The binder covered a mostly helical patch, with some adjoining loop, on a DUF2789 domain-containing protein from Pseudomonadaceae. This surface mixed leucines and a tryptophan with polar and acidic side chains. The binder was a nanobody (VHH), numbered here sequentially along its chain. Every structure and outcome below is a model's prediction, plausible but never checked by experiment.

Target sequence: MEMPIHKLSTLFDQLGLKSDPASIDAFIGSHMLPDGIKVSEAPFWSPSQAALLKEELLDDADWAPIVDELNERLHPRH

Starting nanobody: EVQLVESGGGLVQAGGSLGLSCSASGLTSRVHTMGWYRQAPGKQREFVARIYALGNTNYADTVKGRFTISRDNAKNTVYLQMNSLKPEDTAVYYCSSETFSGYHYWGQGTLVTVSS

Backbone model:
Amino acid sequence: MEMPIHKLSTLFDQLGLKSDPASIDAFIGSHMLPDGIKVSEAPFWSPSQAALLKEELLDDADWAPIVDELNERLHPRH
Amino acid sequence: EVQLVESGGGLVQAGGSLGLSCSASGLTSRVHTMGWYRQAPGKQREFVARIYALGNTNYADTVKGRFTISRDNAKNTVYLQMNSLKPEDTAVYYCSSETFSGYHYWGQGTLVTVSS
Repeated sequence: MEMPIHKLSTLFDQLGLKSDPASIDAFIGSHMLPDGIKVSEAPFWSPSQAALLKEELLDDADWAPIVDELNERLHPRH
Repeated sequence: EVQLVESGGGLVQAGGSLGLSCSASGLTSRVHTMGWYRQAPGKQREFVARIYALGNTNYADTVKGRFTISRDNAKNTVYLQMNSLKPEDTAVYYCSSETFSGYHYWGQGTLVTVSS
């Protein structure tokens, strides 16, 4: 069975990021987003990363929940 | 329709090198992960190398340091450079393309024989 953290790691692989658990945590800790800014609109993506997120991953039923998970983790807990 | 065509297989002596290529057409997948798998006689197909849409790579432990996967997006081609070949690398090598929705597309395979 696939685990959720492995699917987030696969999202990081697709985006060209280091995908081990420590690197994922470090990315999240250093790229927190203000309220109202969705992960797909974040300013820190390269053009290729932004295009992949907006044009390919958000419209895919299998990827969209994983992108939503990353979005939630990039926002301060409330 | 998706077509994957491998080339470059052949007979090579142990310690030698061989480069495989895979020309892809018809890929309309929104996420393109390309890879190489291999199958030796009497064994299950096994993972060799994978390259993700934006260039990250993974390798099986048995080939790390010896094999290199790369892609040329302009030519829609993925390559596998195989160095320091061993007889246990003898197999039919398959190019693959995988969408996250679960489809695997496979080429017909190209035979690599490594003689001692």

At the start, the nanobody's CDR1 placed Arg30 against target Glu56, and Val31 against target Gln14, Leu57 and Trp63. Binder Thr33 and the backbone of Ala53 both hydrogen-bonded to that glutamine. In CDR2, Leu54 lay across the target's Leu15 and Leu52, while Phe100 in CDR3 met its Asp62, Trp63 and Ile66. Each new set of nanobody mutations was made on the working design, meaning the best one so far.

The first design, R30L/S101T, scored below the starting nanobody. Arg30 had rested against target Glu56, whereas Ser101 had no lasting contact, and the model could not place the variant reliably. Leucine cannot complement a carboxylate, so losing the arginine was the likelier cause.

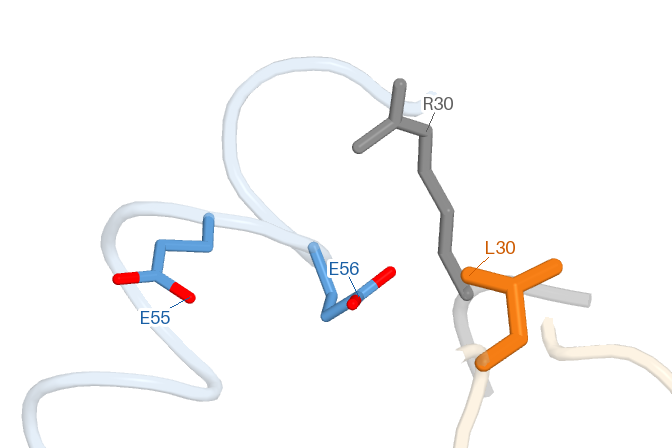
R30L overlaid near target Glu55 and Glu56, with the old side chain gray, the new one orange and target residues blue. Each close-up shows one of several predicted models, with close polar atoms joined by dashes; the text follows the consensus of the predictions, so the two can differ.

L54N/S101R was inferior by the score. Leu54 had touched the target's Gln14, Leu15, Ser48, Gln49 and Leu52, and no dependable binding geometry emerged without it. A polar amide is probably a poor partner for two leucines, although the arginine's share was not separated out.

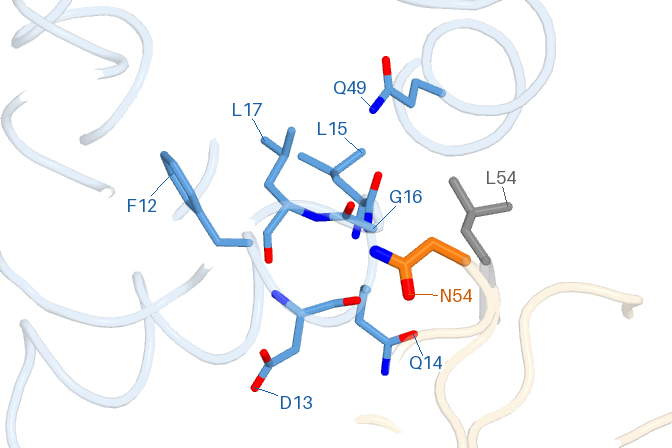
L54N overlaid beside target Gln14, Leu15 and Gln49.

With H32N/F100P, predicted affinity was higher, and this became the working design. Neither residue at position 32 held a steady contact. Pro100 kept the target's Asp62 and Trp63 but gave up Ile66. Elsewhere, binder Ser29 gained a hydrogen bond to target Asp60, the Val31 backbone gained one to Trp63, and Ala53 settled against Gln14, while Asn56 left Gly16. A compact, rigid proline may have let CDR1 seat better, but the credit belonged to the pair.

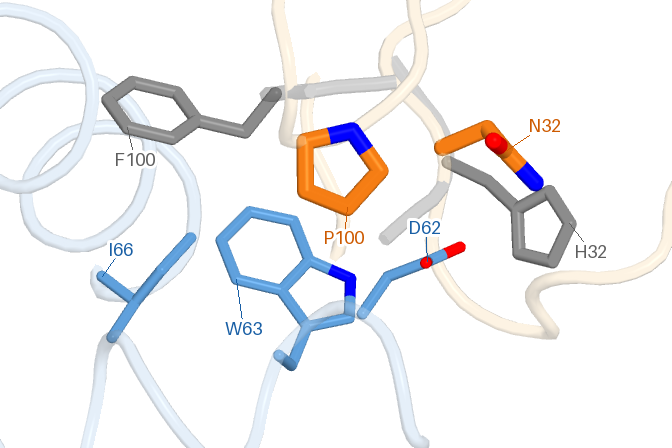
F100P and H32N, old and new binders superimposed, with target Asp62, Trp63 and Ile66.

L54K/P100Y scored far below the working design. The model found no trustworthy pose for it. Lysine brought a charge to the site by target Leu15 and Leu52, and tyrosine restored bulk beside Asp62 and Trp63. Either could have disturbed the fit.

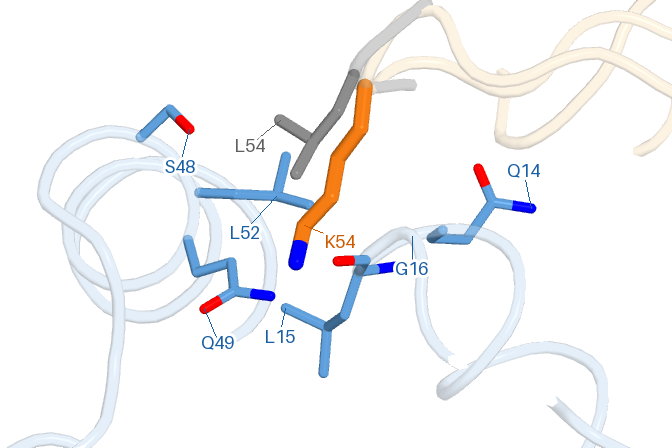
L54K overlaid near target Leu15, Gln49 and Leu52.

Predicted affinity was much lower for S29E/V31K. Ser29 had bonded to target Asp60, which a glutamate would tend to repel. Val31 had nestled among the target's Gln14, Glu56, Leu57 and Trp63, probably too confined a place for lysine. The variant's placement was uncertain.

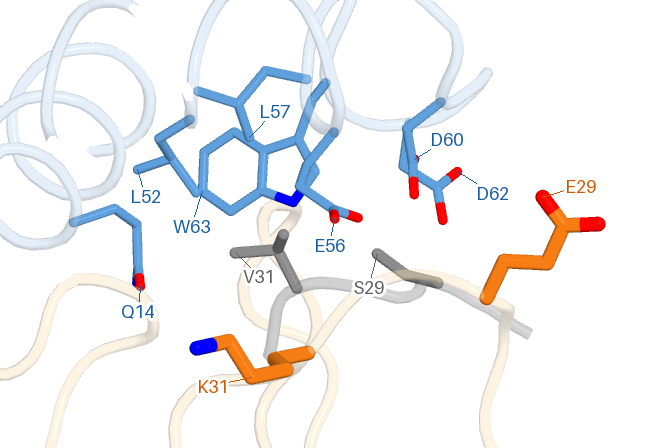
V31K and S29E overlaid among target Leu57, Asp60, Asp62 and Trp63.

Y52H/S101R was superior by the score and was carried forward. His52 kept the tyrosine's contact with target Asp13 but not with Gln14. Binder Thr28 and Ser29 both gained hydrogen bonds to target Asp62, which may explain the gain. It came despite two like-charge encounters: binder Arg101 near target Lys7, and binder Glu98 near target Asp13. Since S101R was tolerated here, L54N looked more responsible for the earlier loss.

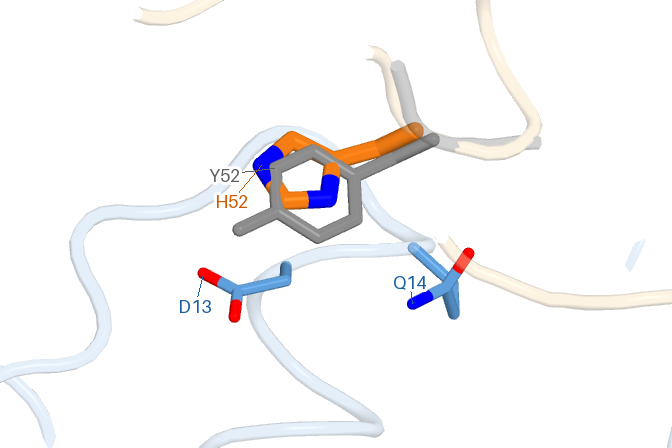
Y52H beside target Asp13 and Gln14.

S29M/L54I was far inferior by the score. Methionine could not replace Ser29's hydrogen bonds to target Asp60 and Asp62. Isoleucine kept position 54 hydrophobic but branched closer to the backbone, possibly fitting target Leu15 and Leu52 less well. With no reliable pose, the two effects could not be untangled.

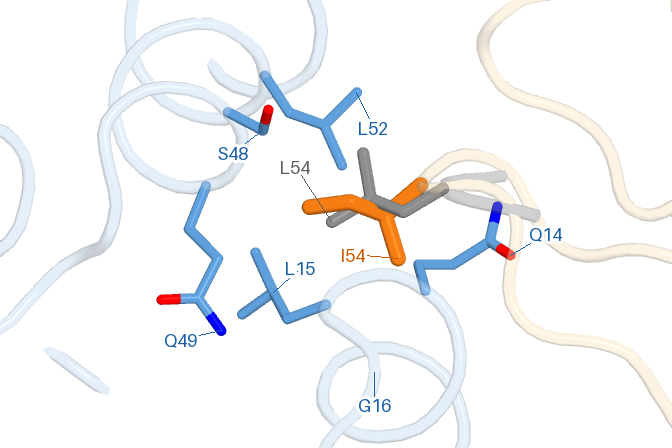
L54I beside target Leu15, Gln49 and Leu52.

The S29I/P100F design also scored well below the working design. It could not be positioned with confidence. Isoleucine offered no donor to the target's two aspartates, and phenylalanine displaced a proline whose backbone by then bonded to target Thr10. Phe100 had been workable in the starting nanobody, so the serine's loss seemed the stronger suspect.

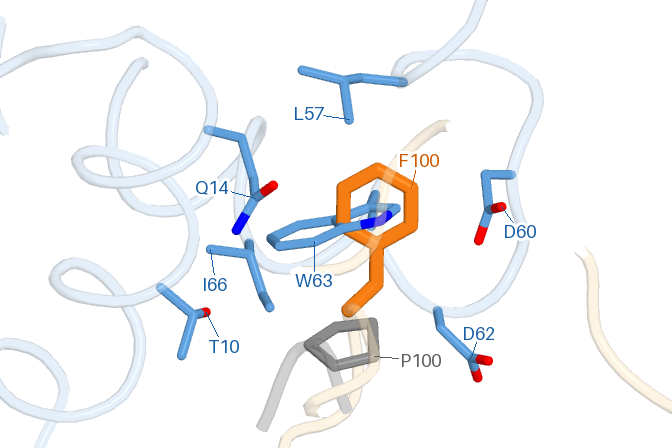
P100F overlaid near target Thr10, Asp62, Trp63 and Ile66.

For T28N/S29N, predicted affinity fell sharply. Both original hydroxyls had bonded to target Asp62, and Ser29 also to Asp60. Asparagine can donate hydrogen bonds too, so lost donors were not an obvious explanation, and the model gave no credible complex to inspect.

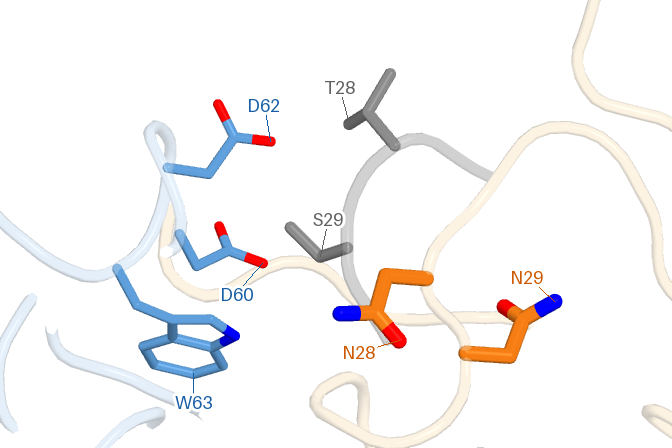
T28N and S29N overlaid by target Asp60, Asp62 and Trp63.

V31I/N56D came out far inferior by the score. Val31 had been surrounded by the target's Gln14, Leu52, Glu56, Leu57 and Trp63, where even one more carbon might crowd it. Asn56 had bonded to the backbone of target Asp13, and aspartate would swap a donor for a negative charge near that acid. The binding mode was left unresolved.

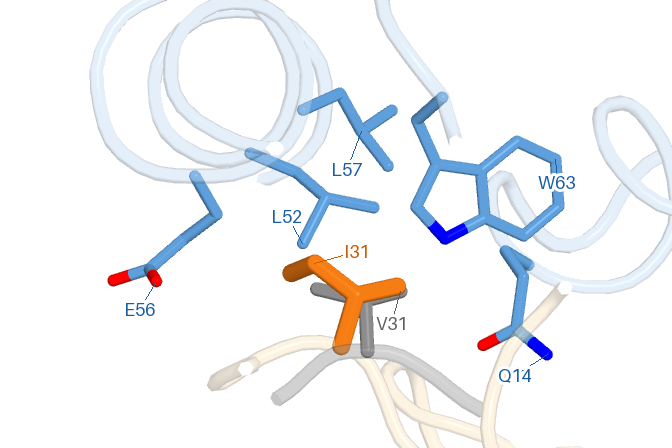
V31I among target Gln14, Leu52, Glu56, Leu57 and Trp63.

T28H/N32S scored far below the working design. His28 only grazed target Glu56 in place of the threonine's bond to Asp62, while position 32 brushed Gln14 both before and after. Binder Ser29 lost its Asp62 bond too, suggesting that CDR1 had loosened. Both like-charge encounters disappeared, but that was not enough to compensate.

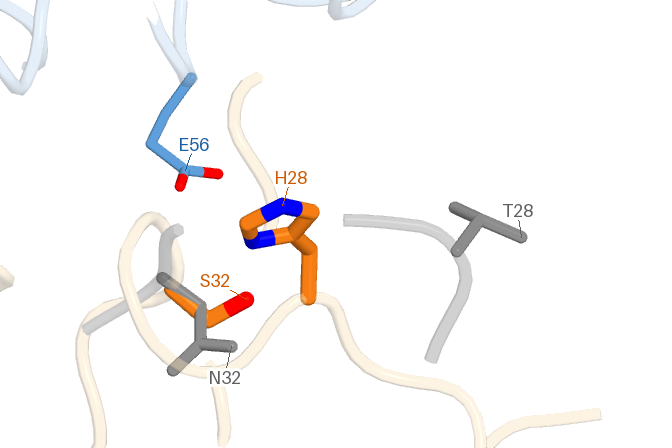
T28H and N32S, old and new binders superimposed, with target Glu56.

Predicted affinity was much lower with H52R/L54H. An arginine might have been expected to pair with target Asp13, which His52 had touched, but no convincing pose formed. The accompanying histidine put a polar ring against target Leu15 and Leu52 and may have masked any benefit.

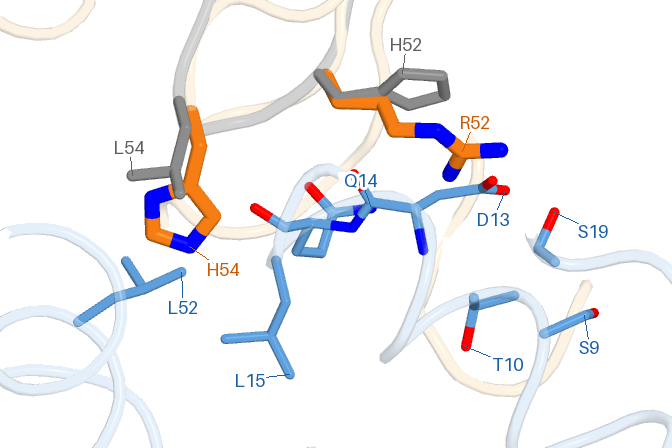
L54H and H52R overlaid near target Asp13, Leu15 and Leu52.

S29N/V31I was likewise far inferior by the score. It altered both the donor to target Asp60 and Asp62 and the valine next to target Trp63, and the model could not settle on a complex. Each mutation had already appeared in a losing pair, so neither could yet be singled out.

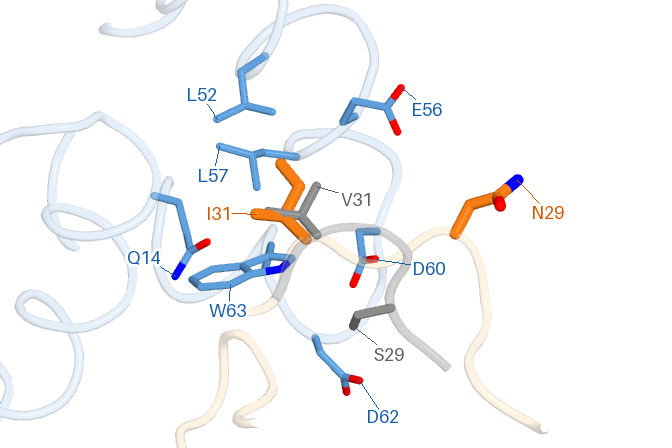
V31I and S29N overlaid by target Leu57, Asp60, Asp62 and Trp63.

The L54V/P100E design scored much lower than the working design. Valine shortened the reach toward target Leu15 and Leu52, and glutamate put a negative charge where proline had lain against target Asp62. Both were plausible liabilities, though the predicted geometry was too uncertain to confirm either.

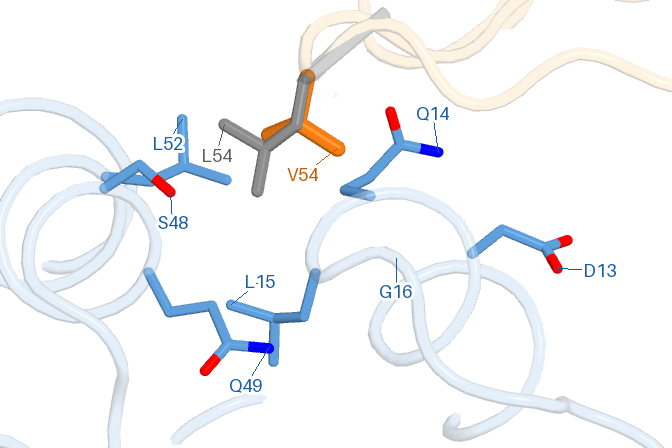
L54V overlaid near target Leu15, Gln49 and Leu52.

With P100L/Y103K, predicted affinity dropped a long way. Leu100 still touched target Asp62 and Trp63 and added His6, but lacked the backbone bond to Thr10. Position 103 made no steady contact in either form. Binder Arg101 gained a salt bridge to target Asp62, and Asn56 regained Gly16. However, Thr28 and Ser29 lost their bonds to Asp62, and Val31 its backbone bond to Trp63. The new contacts apparently did not make up for the weakened hold of CDR1.

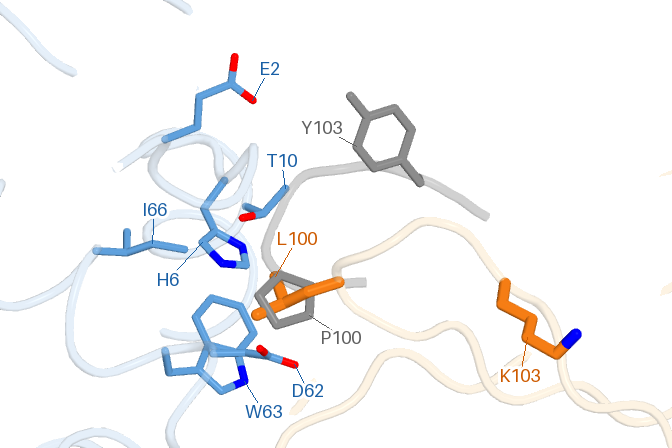
P100L and Y103K with target His6, Thr10, Asp62 and Trp63.

S29N/N58D scored above the working design and replaced it. Asn29 kept the hydrogen bonds to target Asp60 and Asp62, and binder Asn56 picked up Gly16. Yet Thr28 lost its bond to Asp62, and Asp58, at a position previously without steady contact, sat near the like charge of target Asp13. The contacts did not clearly explain the gain. Asparagine could evidently serve at position 29, which shifted suspicion for its earlier losses toward T28N and V31I, unless N58D was compensating here.

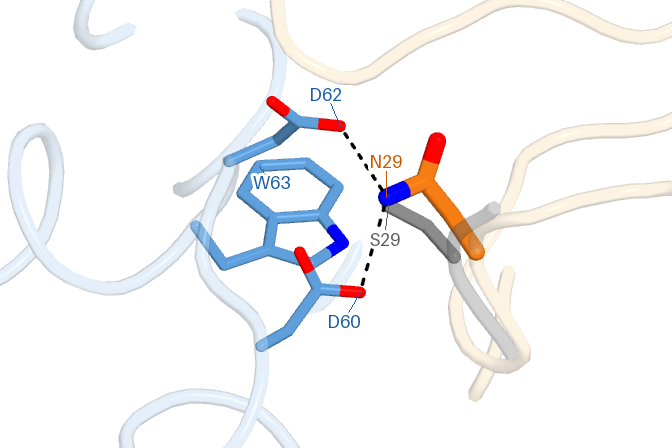
S29N beside target Asp60, Asp62 and Trp63.

H52N/N56Y was far inferior by the score. Asn52 made new hydrogen bonds to the backbone of target Asp13 and Gln14, while Tyr56 kept Gly16 but lost the bond to the Asp13 backbone. The nanobody shifted, and its Ala53 lost both the backbone bond to target Gln14 and its snug contact with Gln14 and Leu52. The added bonds seemed a poor trade for that seating.

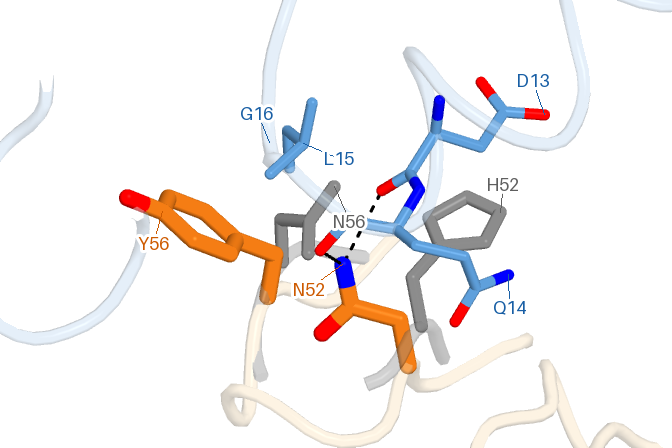
N56Y and H52N along target Asp13, Gln14, Leu15 and Gly16.

The best design overall was therefore the one that added S29N/N58D, carrying S29N/H32N/Y52H/N58D/F100P/S101R in total. It scored far above the start, and its interface was modelled with confidence.

Final nanobody: EVQLVESGGGLVQAGGSLGLSCSASGLTNRVNTMGWYRQAPGKQREFVARIHALGNTDYADTVKGRFTISRDNAKNTVYLQMNSLKPEDTAVYYCSSETPRGYHYWGQGTLVTVSS

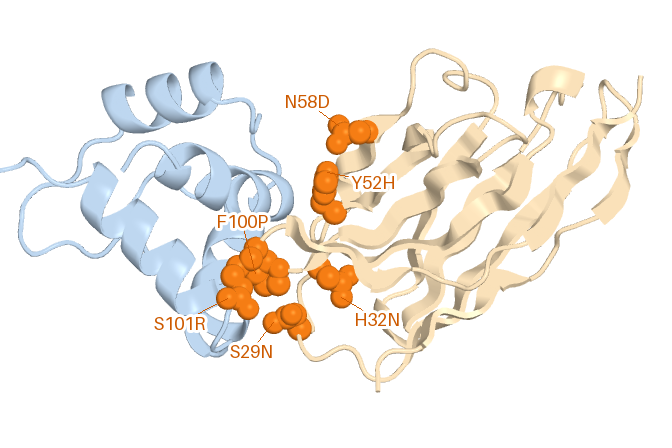
The final complex, target pale blue and binder pale orange, with side chains that differ from the start as orange spheres.

Because mutations always came in pairs, single-position preferences remained inferences. In CDR1, the predictions favored a small hydrogen-bond donor at position 29, serine or asparagine, for the target's Asp60 and Asp62. They also favored keeping Arg30, which ended in a salt bridge with target Glu56, and Val31, which fitted against target Leu52, Leu57 and Trp63. Target Gln14 was held by binder Thr33 and the backbone of Ala53, neither of which was varied.

In CDR2, the preferred residues were leucine at 54 for the target's Leu15 and Leu52, histidine at 52 against its Asp13, and asparagine at 56 for that residue's backbone. In CDR3, a compact proline at 100 suited the target's Asp62 and Trp63.

The predictions argued against hydrophobic or acidic residues at binder position 29, larger ones at 31, and bulky or acidic ones at 100. Every design that replaced Leu54 or Thr28 also scored lower. Like charges near target Asp13 were tolerated, whereas new contacts did not pay when CDR1 or Ala53 lost its hold on the target.